Side-chain changes in a minibinder against an Agenet domain-containing protein

The target is an Agenet domain-containing protein from Pentapetalae.

Target sequence: MGFCRGDVVEVASKEDGFVGSYYEAIVVCQPLKKDYIVQYKTLLKDDLSGPLTEFVTVSELRPVPPEIPVSGFSLNDEVDAFDNDGWWVGKITGKIGANYIVYFETSEDECAYTISDLRVHQDWIDGE

Starting binder sequence: DLVVALIKQRFEEDPDFKRYFLEALRESEEPFDYKGIRKRFKKRIKEEGAPPERMKEYRHNFLKVWRLLQRRYKNYSEEEKRRAKARLLEELER

Folding the sequences together gives this model.
Amino acid sequence: MGFCRGDVVEVASKEDGFVGSYYEAIVVCQPLKKDYIVQYKTLLKDDLSGPLTEFVTVSELRPVPPEIPVSGFSLNDEVDAFDNDGWWVGKITGKIGANYIVYFETSEDECAYTISDLRVHQDWIDGE
Amino acid sequence: DLVVALIKQRFEEDPDFKRYFLEALRESEEPFDYKGIRKRFKKRIKEEGAPPERMKEYRHNFLKVWRLLQRRYKNYSEEEKRRAKARLLEELER
Repeated sequence: MGFCRGDVVEVASKEDGFVGSYYEAIVVCQPLKKDYIVQYKTLLKDDLSGPLTEFVTVSELRPVPPEIPVSGFSLNDEVDAFDNDGWWVGKITGKIGANYIVYFETSEDECAYTISDLRVHQDWIDGE
Repeated sequence: DLVVALIKQRFEEDPDFKRYFLEALRESEEPFDYKGIRKRFKKRIKEEGAPPERMKEYRHNFLKVWRLLQRRYKNYSEEEKRRAKARLLEELER
């Protein structure tokens, strides 16, 4: 359940416009029982002085999911697509050549991604 | 203002994105509401018949600009957001 300083985690943001995304971060400390400070891998502070750090609740954190190697995806597979420095939950709705078409329910749009930008979507259930 | 500067840089790189985003921001009833702005942004692109090959880049730029706005204004009251929106539009159109 708990995370320690230095753990590599993913933040499942609840912020407007970012629901359905996971951004990689490192745990800095645990100032309160259910609150953590994390430092993002790629997101920057608003003044660009360095990596963004912020308070998050344990409900927004998960360990980086294990890699699941795949040779391809099928229609309606739930995936994460890597875009904008983070992983975005979507569903396979088609394939055109080497590109898979991924539908994102939270933004109600579609984009094309190669298999190298996709991973099997995995759920994290609190506690393990 | 660094947020304004970063947004203007993306507008300079893609004038069509600038037009679509500014119109969406200006016309949204609620200040800094993701769903409202995104809906109007997509509507403008569809009405102009933007090339399909540009859609991924438009989505990418939308999210980058949105992150700047959301982080800056998320703790503002609704009245502060309305005033900030008006000031922001003036700066971006200058």

All structures and outcomes here are computed predictions, and none has been checked by experiment.

The starting binder is the first reference. Its P52, in helix 4, makes no lasting contact with the target. What does P52→I do?

Prediction: Binding is stronger. I52 rests against target E110, probably because isoleucine reaches farther than proline, and it may also suit the helix better. The gain comes although binder R59 and K64 lose salt bridges to target D83 and D85, respectively. This design becomes the reference.

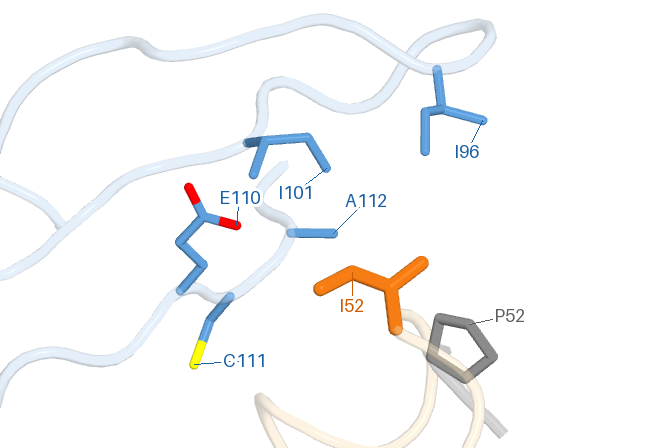
P52→I near target E110 and C111, with the old binder laid onto the new pose, the old side chain gray, the new one orange and target residues blue. The close-ups each come from a single predicted structure, whose polar contacts are dashed; the text goes by what most predictions agree on, which may be fewer bonds.

In binder helix 3, R38 and K42 hydrogen-bond to the target backbone around S107. In helix 4, R71 bonds to the backbone of target L44 and pairs with D46. What follows from R38→V, K42→D and R71→K together?

Prediction: Binding is much weaker, and the binder cannot be placed reliably. Removing two hydrogen-bond donors and adding an acid near target E108 and D109 plausibly hurts, but no single change can be blamed. The reference stands.

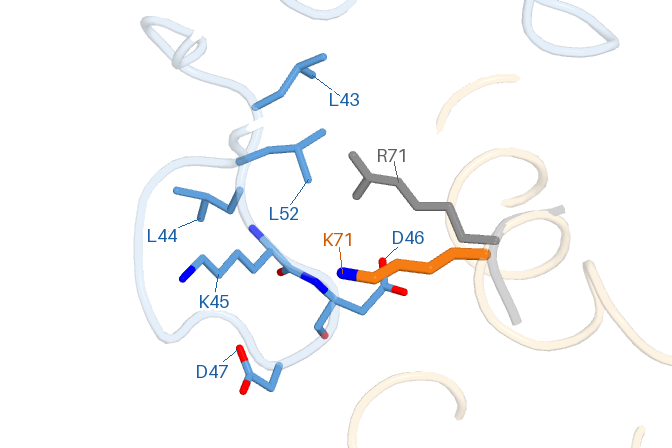
R71→K near target L44 and D46, with the variant laid onto the reference pose.

Binder Y34 lies against target G17, R38 touches target S107 and bonds to its backbone, and K56 contacts target Y113 and pairs with D117. How does a design with Y34→F, R38→W and K56→Q fare?

Prediction: It binds more strongly. F34 touches target D16 and G17, and its backbone bonds to D16. W38 keeps the bond to target S107 while also covering D109, and Q56 bonds to target D83 and lies against C111 and Y113. Broader packing and added hydrogen bonds probably help, though the credit cannot be divided. All three changes join I52 in the reference.

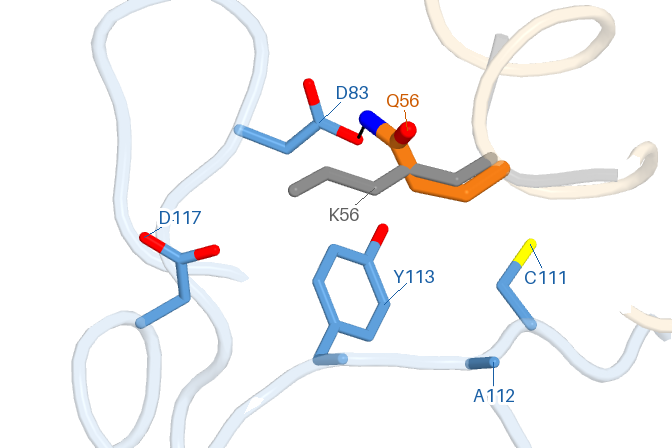
K56→Q among target D83, C111, Y113 and D117.

Binder L63, midway along helix 4, nestles against target F18, N84 and W88. What is the effect of L63→E?

Prediction: Much weaker binding results. The binder adopts a different pose, in which E63 has no steady partner. A charged carboxylate is probably too costly to strip of water beside two aromatic rings. L63 stays.

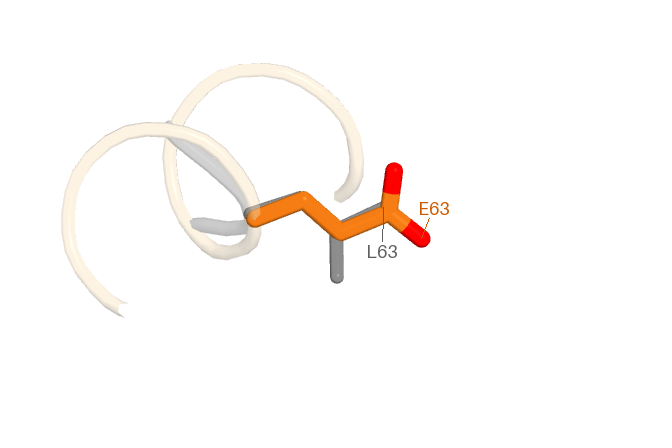
L63→E, with the old binder laid onto the new pose and no target residue near enough to draw.

Binder W38 covers target S107 and D109 and bonds to the S107 backbone. Glutamine can also donate a hydrogen bond. What happens with W38→Q?

Prediction: Binding weakens. Q38 only grazes target S107, and binder F34 loses its hold on target D16. Both arginine and tryptophan make the backbone bond, so the position seems to need size and reach as well as a donor. W38 is kept.

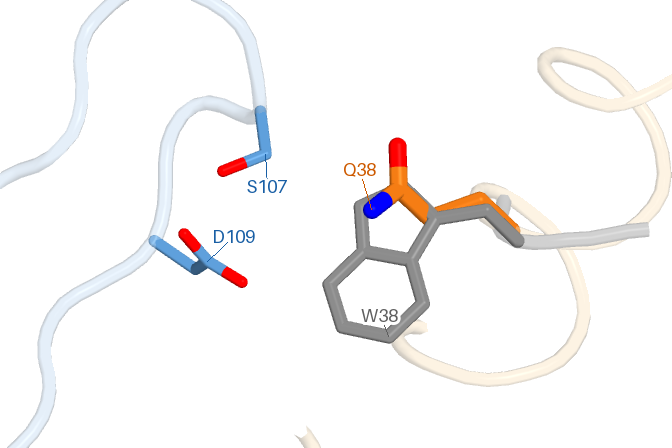
W38→Q beside target S107 and D109.

Binder R59 lies along target F104 and C111, hydrogen-bonds to S107 and forms a salt bridge with D109. How does R59→S compare with the reference?

Prediction: It binds far more weakly, and no dependable pose emerges. Serine is presumably too short to replace either arginine's packing stem or its charged tip. The change is dropped.

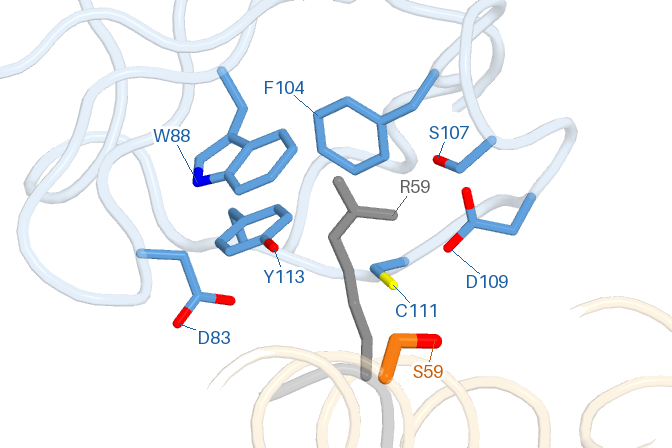
R59→S near target F104, S107 and D109, with the variant laid onto the reference pose.

Binder R67, in helix 4, pairs with target E15, rests on F18 and hydrogen-bonds to Y23. What does R67→F bring?

Prediction: Binding is weaker. F67 still meets target F18 but makes neither polar contact, and binder L63 loses touch with F18. Packing alone apparently cannot replace arginine where the target mixes aromatic and acidic groups. R67 remains.

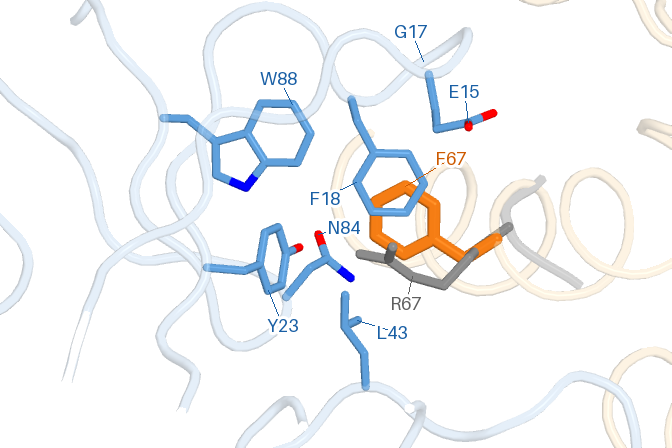
R67→F among target E15, F18 and Y23.

Binder L6, in helix 1, brushes target L48, while H60 bonds to target D83 and N84, and L63 sits against target F18, N84 and W88. What comes of combining L6→K, H60→N and L63→Y?

Prediction: The combination binds more weakly. K6 rests on target L48, N60 bonds to both of histidine's partners, and Y63 keeps target F18 and W88 but leaves N84. Binder R67 and R71 lose their salt bridges to target E15. The bulkier tyrosine may nudge helix 4, but its effect is not isolated. None of these changes is kept.

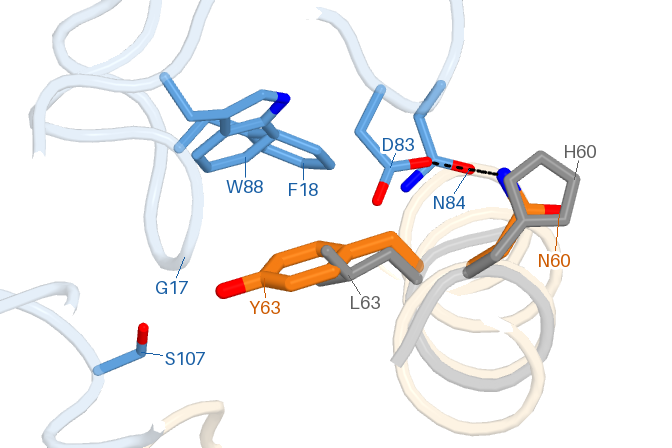
L63→Y and H60→N near target F18, D83, N84 and W88.

In the reference, binder R71 forms salt bridges with target E15 and D46 and bonds to the L44 backbone. What does R71→E do?

Prediction: It weakens binding. E71 sits close to the similarly charged target D46, and binder K74 switches from D46 to target E15. Repulsion and lost salt bridges in this acidic patch are the likely causes. The reference keeps R71.

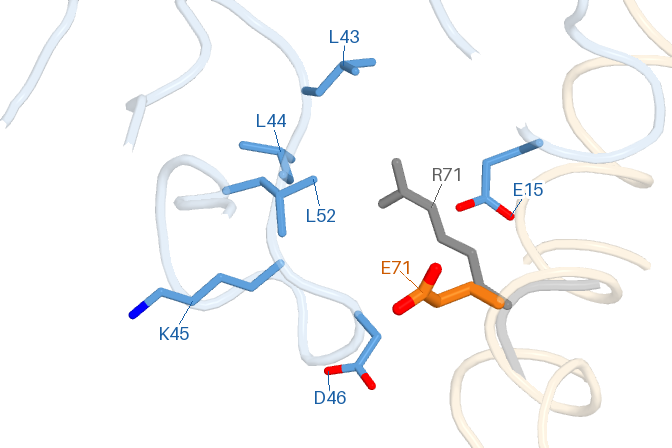
R71→E near target E15, L44 and D46.

Binder Q56 hydrogen-bonds to target D83 and touches C111 and Y113. How does Q56→V turn out?

Prediction: Weaker binding follows. V56 retains only target Y113, and binder F34 loses contact with target D16. Valine's short, nonpolar side chain cannot supply the hydrogen bond and is less comfortable in a helix, either of which could explain the loss. Q56 stays.

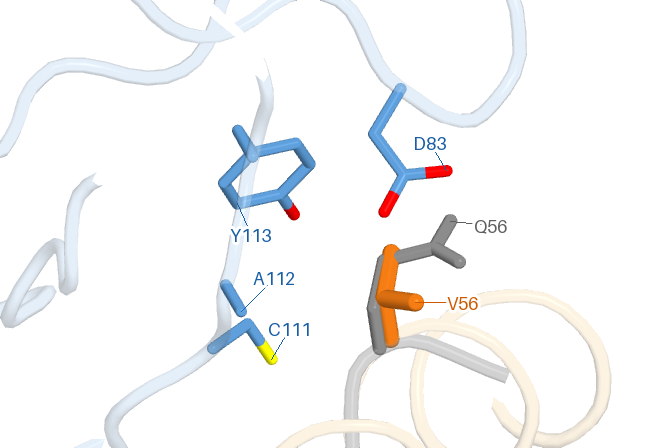
Q56→V near target D83, C111 and Y113.

Binder L6 skims target L48, H60 engages target D83 and N84, and R71 holds target E15, L44 and D46. What is expected of L6→F, H60→N and R71→V together?

Prediction: Binding is far weaker. F6 hardly reaches target L48, and N60 preserves the hydrogen bonds. V71 touches target D46 and L52 without polar bonds, while binder R67 loses target E15 and Y23. The thinned polar network is a plausible cause, although the changes are not separated here. The reference is unchanged.

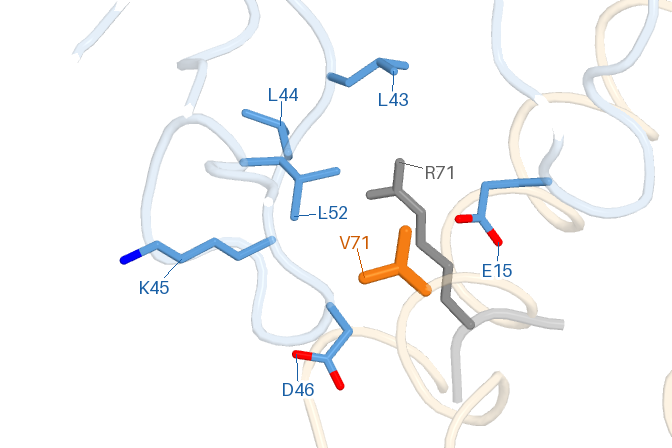
R71→V near target E15, D46 and L52.

Binder F34, in helix 3, lies over target D16 and G17, with its backbone bonded to D16. What results from F34→M?

Prediction: This design binds much more weakly. M34 finds no persistent contact, and binder W38 no longer lies against target S107. Glycine leaves the target backbone exposed, and a flat ring, whether phenylalanine or tyrosine, probably covers it better than a flexible chain. F34 is retained.

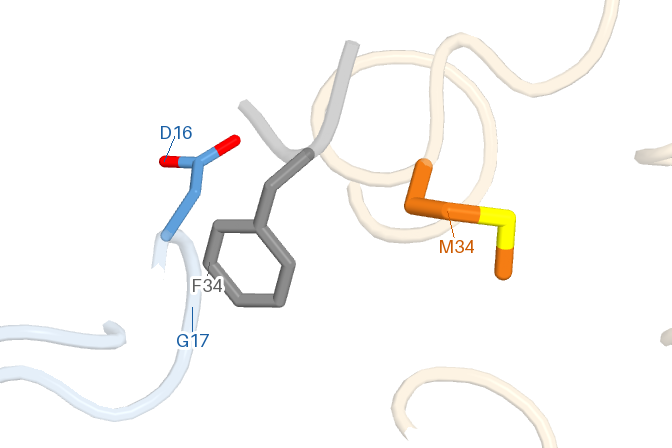
F34→M beside target D16 and G17.

Binder R59 combines packing against target F104 and C111 with polar bonds to S107 and D109. What about R59→Y?

Prediction: Binding becomes much weaker, with no trustworthy pose from which to read contacts. Since small serine and large tyrosine both fare badly, bulk alone seems insufficient, and arginine's charge and flexible reach probably matter. R59 stays.

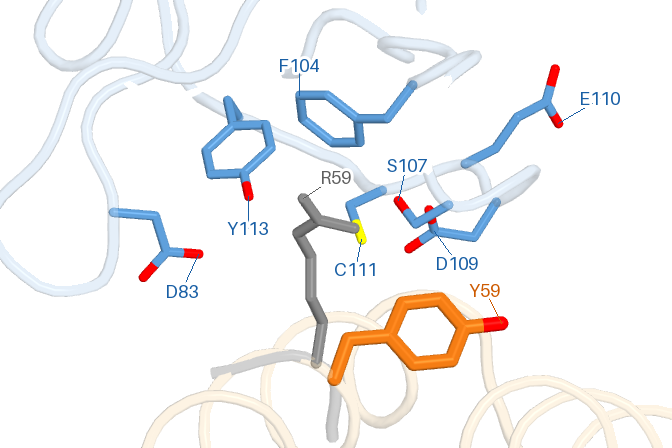
R59→Y near target F104, D109 and C111, with the variant laid onto the reference pose.

Binder Q70, late in helix 4, hydrogen-bonds to target E15. How does the similarly sized replacement Q70→M fare?

Prediction: It makes binding far weaker. M70 only brushes target E15 and D16, and binder Q56, R59 and R71 each lose a polar contact. Methionine cannot donate a hydrogen bond to this acidic loop, which may unsettle the helix more widely. Q70 is kept.

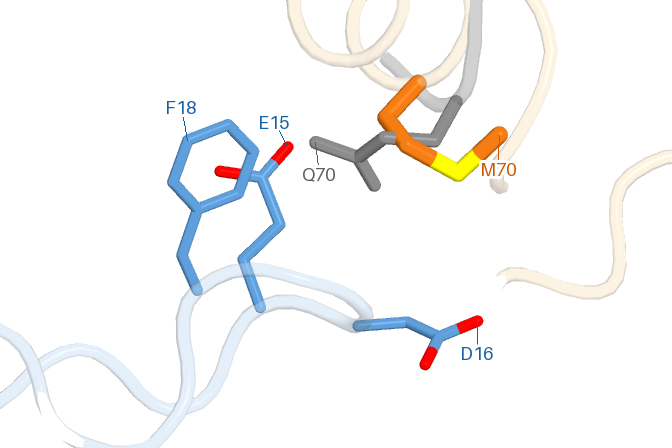
Q70→M near target E15, D16 and F18.

Binder L63 fits against target F18, N84 and W88. What happens with L63→N, which brings an uncharged side chain of similar shape?

Prediction: Binding is much weaker. N63 still touches target F18 and W88, though not N84, so the contacts alone hardly explain so large a loss. Burying a polar amide against aromatic rings is the likely penalty. The reference keeps leucine.

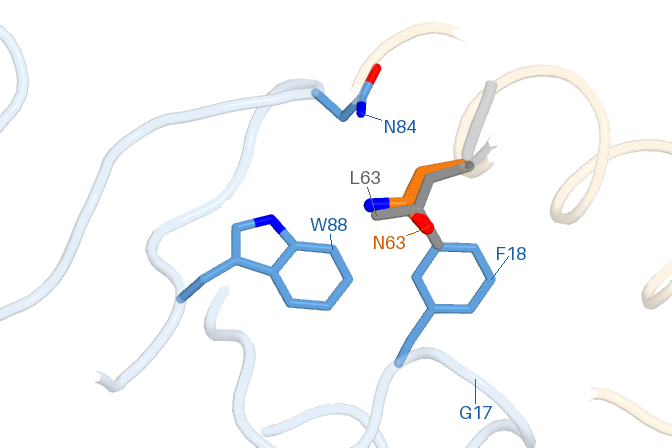
L63→N among target F18, N84 and W88.

Binder M55 touches target C111, W66 rests on target F18 and bonds to the D16 backbone, and K74, in a loop, pairs with target D46. What do M55→W, W66→M and K74→Y do together?

Prediction: They weaken binding greatly. W55 touches and hydrogen-bonds to target D109, but neither M66 nor Y74 holds a steady contact. The losses seem to outweigh the new bond, though each change's share is unknown. All three are discarded.

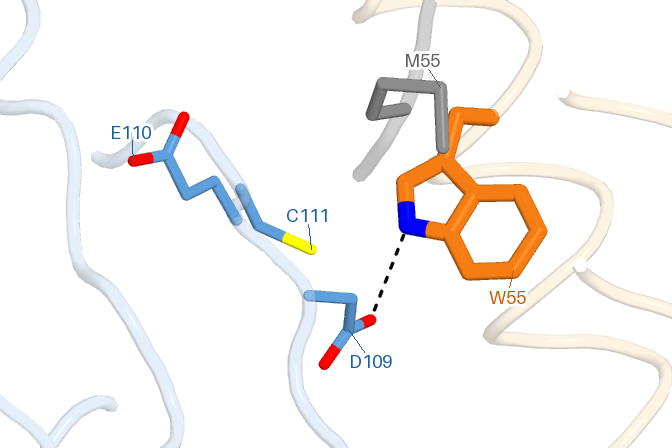
M55→W beside target D109, E110 and C111.

Binder F32, in a loop, just reaches target D16. R67 contacts target E15, F18 and Y23, and R71 contacts target E15, L44 and D46. How does a design with F32→R, R67→Y and R71→M compare?

Prediction: Its binding is far weaker, and its placement on the target is uncertain. Removing both arginines from the acidic patch is a reasonable explanation, since replacing either alone also hurts, but R32 may contribute. The reference stands.

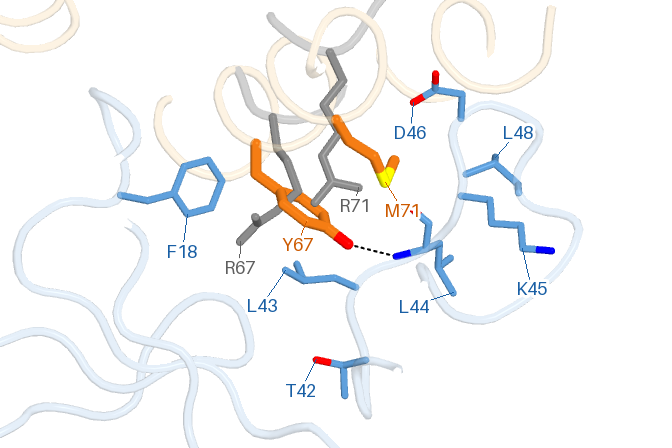
R71→M and R67→Y near target F18, L44 and D46, with the variant laid onto the reference pose.

Binder M55, early in helix 4, leans on target C111. What is the effect of M55→V?

Prediction: Much weaker binding results. V55 makes no lasting contact, binder I52 leaves target E110, and binder Q56 exchanges target D83 and Y113 for A112. The short, branched valine probably cannot span the gap, so this end of the helix settles differently. M55 stays.

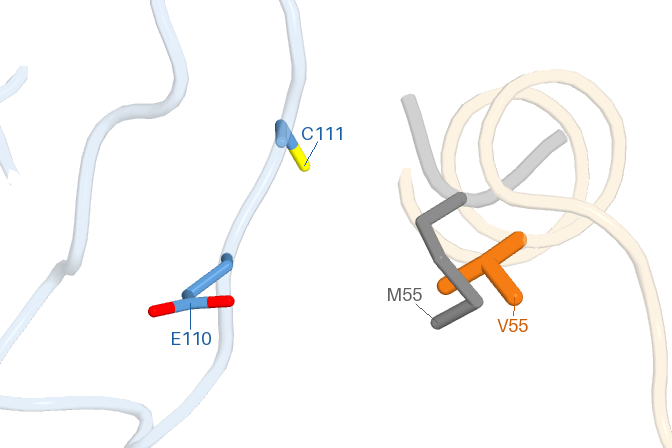
M55→V beside target E110 and C111.

The best design overall carries Y34→F, R38→W, P52→I and K56→Q, and its predicted binding is much stronger than that of the starting binder.

Final binder sequence: DLVVALIKQRFEEDPDFKRYFLEALRESEEPFDFKGIWKRFKKRIKEEGAPIERMQEYRHNFLKVWRLLQRRYKNYSEEEKRRAKARLLEELER

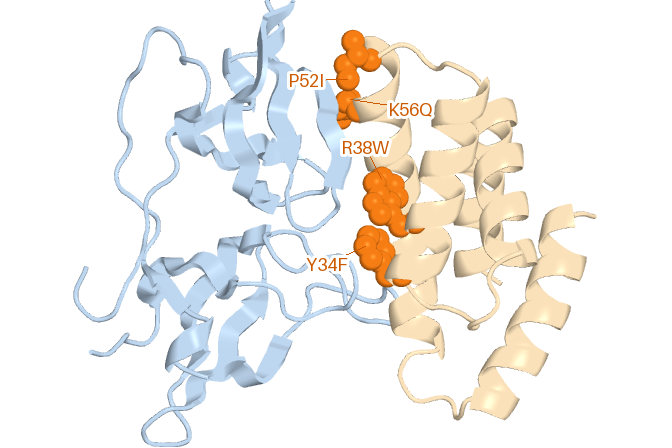
The final complex, with the target pale blue, the binder pale orange and the side chains that differ from the start as orange spheres.

The predictions favor a binder whose helix 4 sets a nonpolar side chain, L63, against target F18 and W88 and flanks it with partners for the target's acids. These are arginine at 59 for target D109, arginines at 67 and 71 for the patch around target E15 and D46, and hydrogen-bond donors Q56 and Q70 for target D83 and E15. They also favor nonpolar reach at binder 52 and 55, toward target E110 and C111, a flat ring at 34 over target G17, and a large donor at 38 beside target S107. Binder K42, H60, W66 and K74 add contacts, but their individual worth is not isolated.

The changes to avoid, by these predictions, are polar side chains at binder 63, shorter ones at 38, 55 or 56, loss of the ring at 34 or the donor at 70, and removal or reversal of the positive charge at 59, 67 or 71.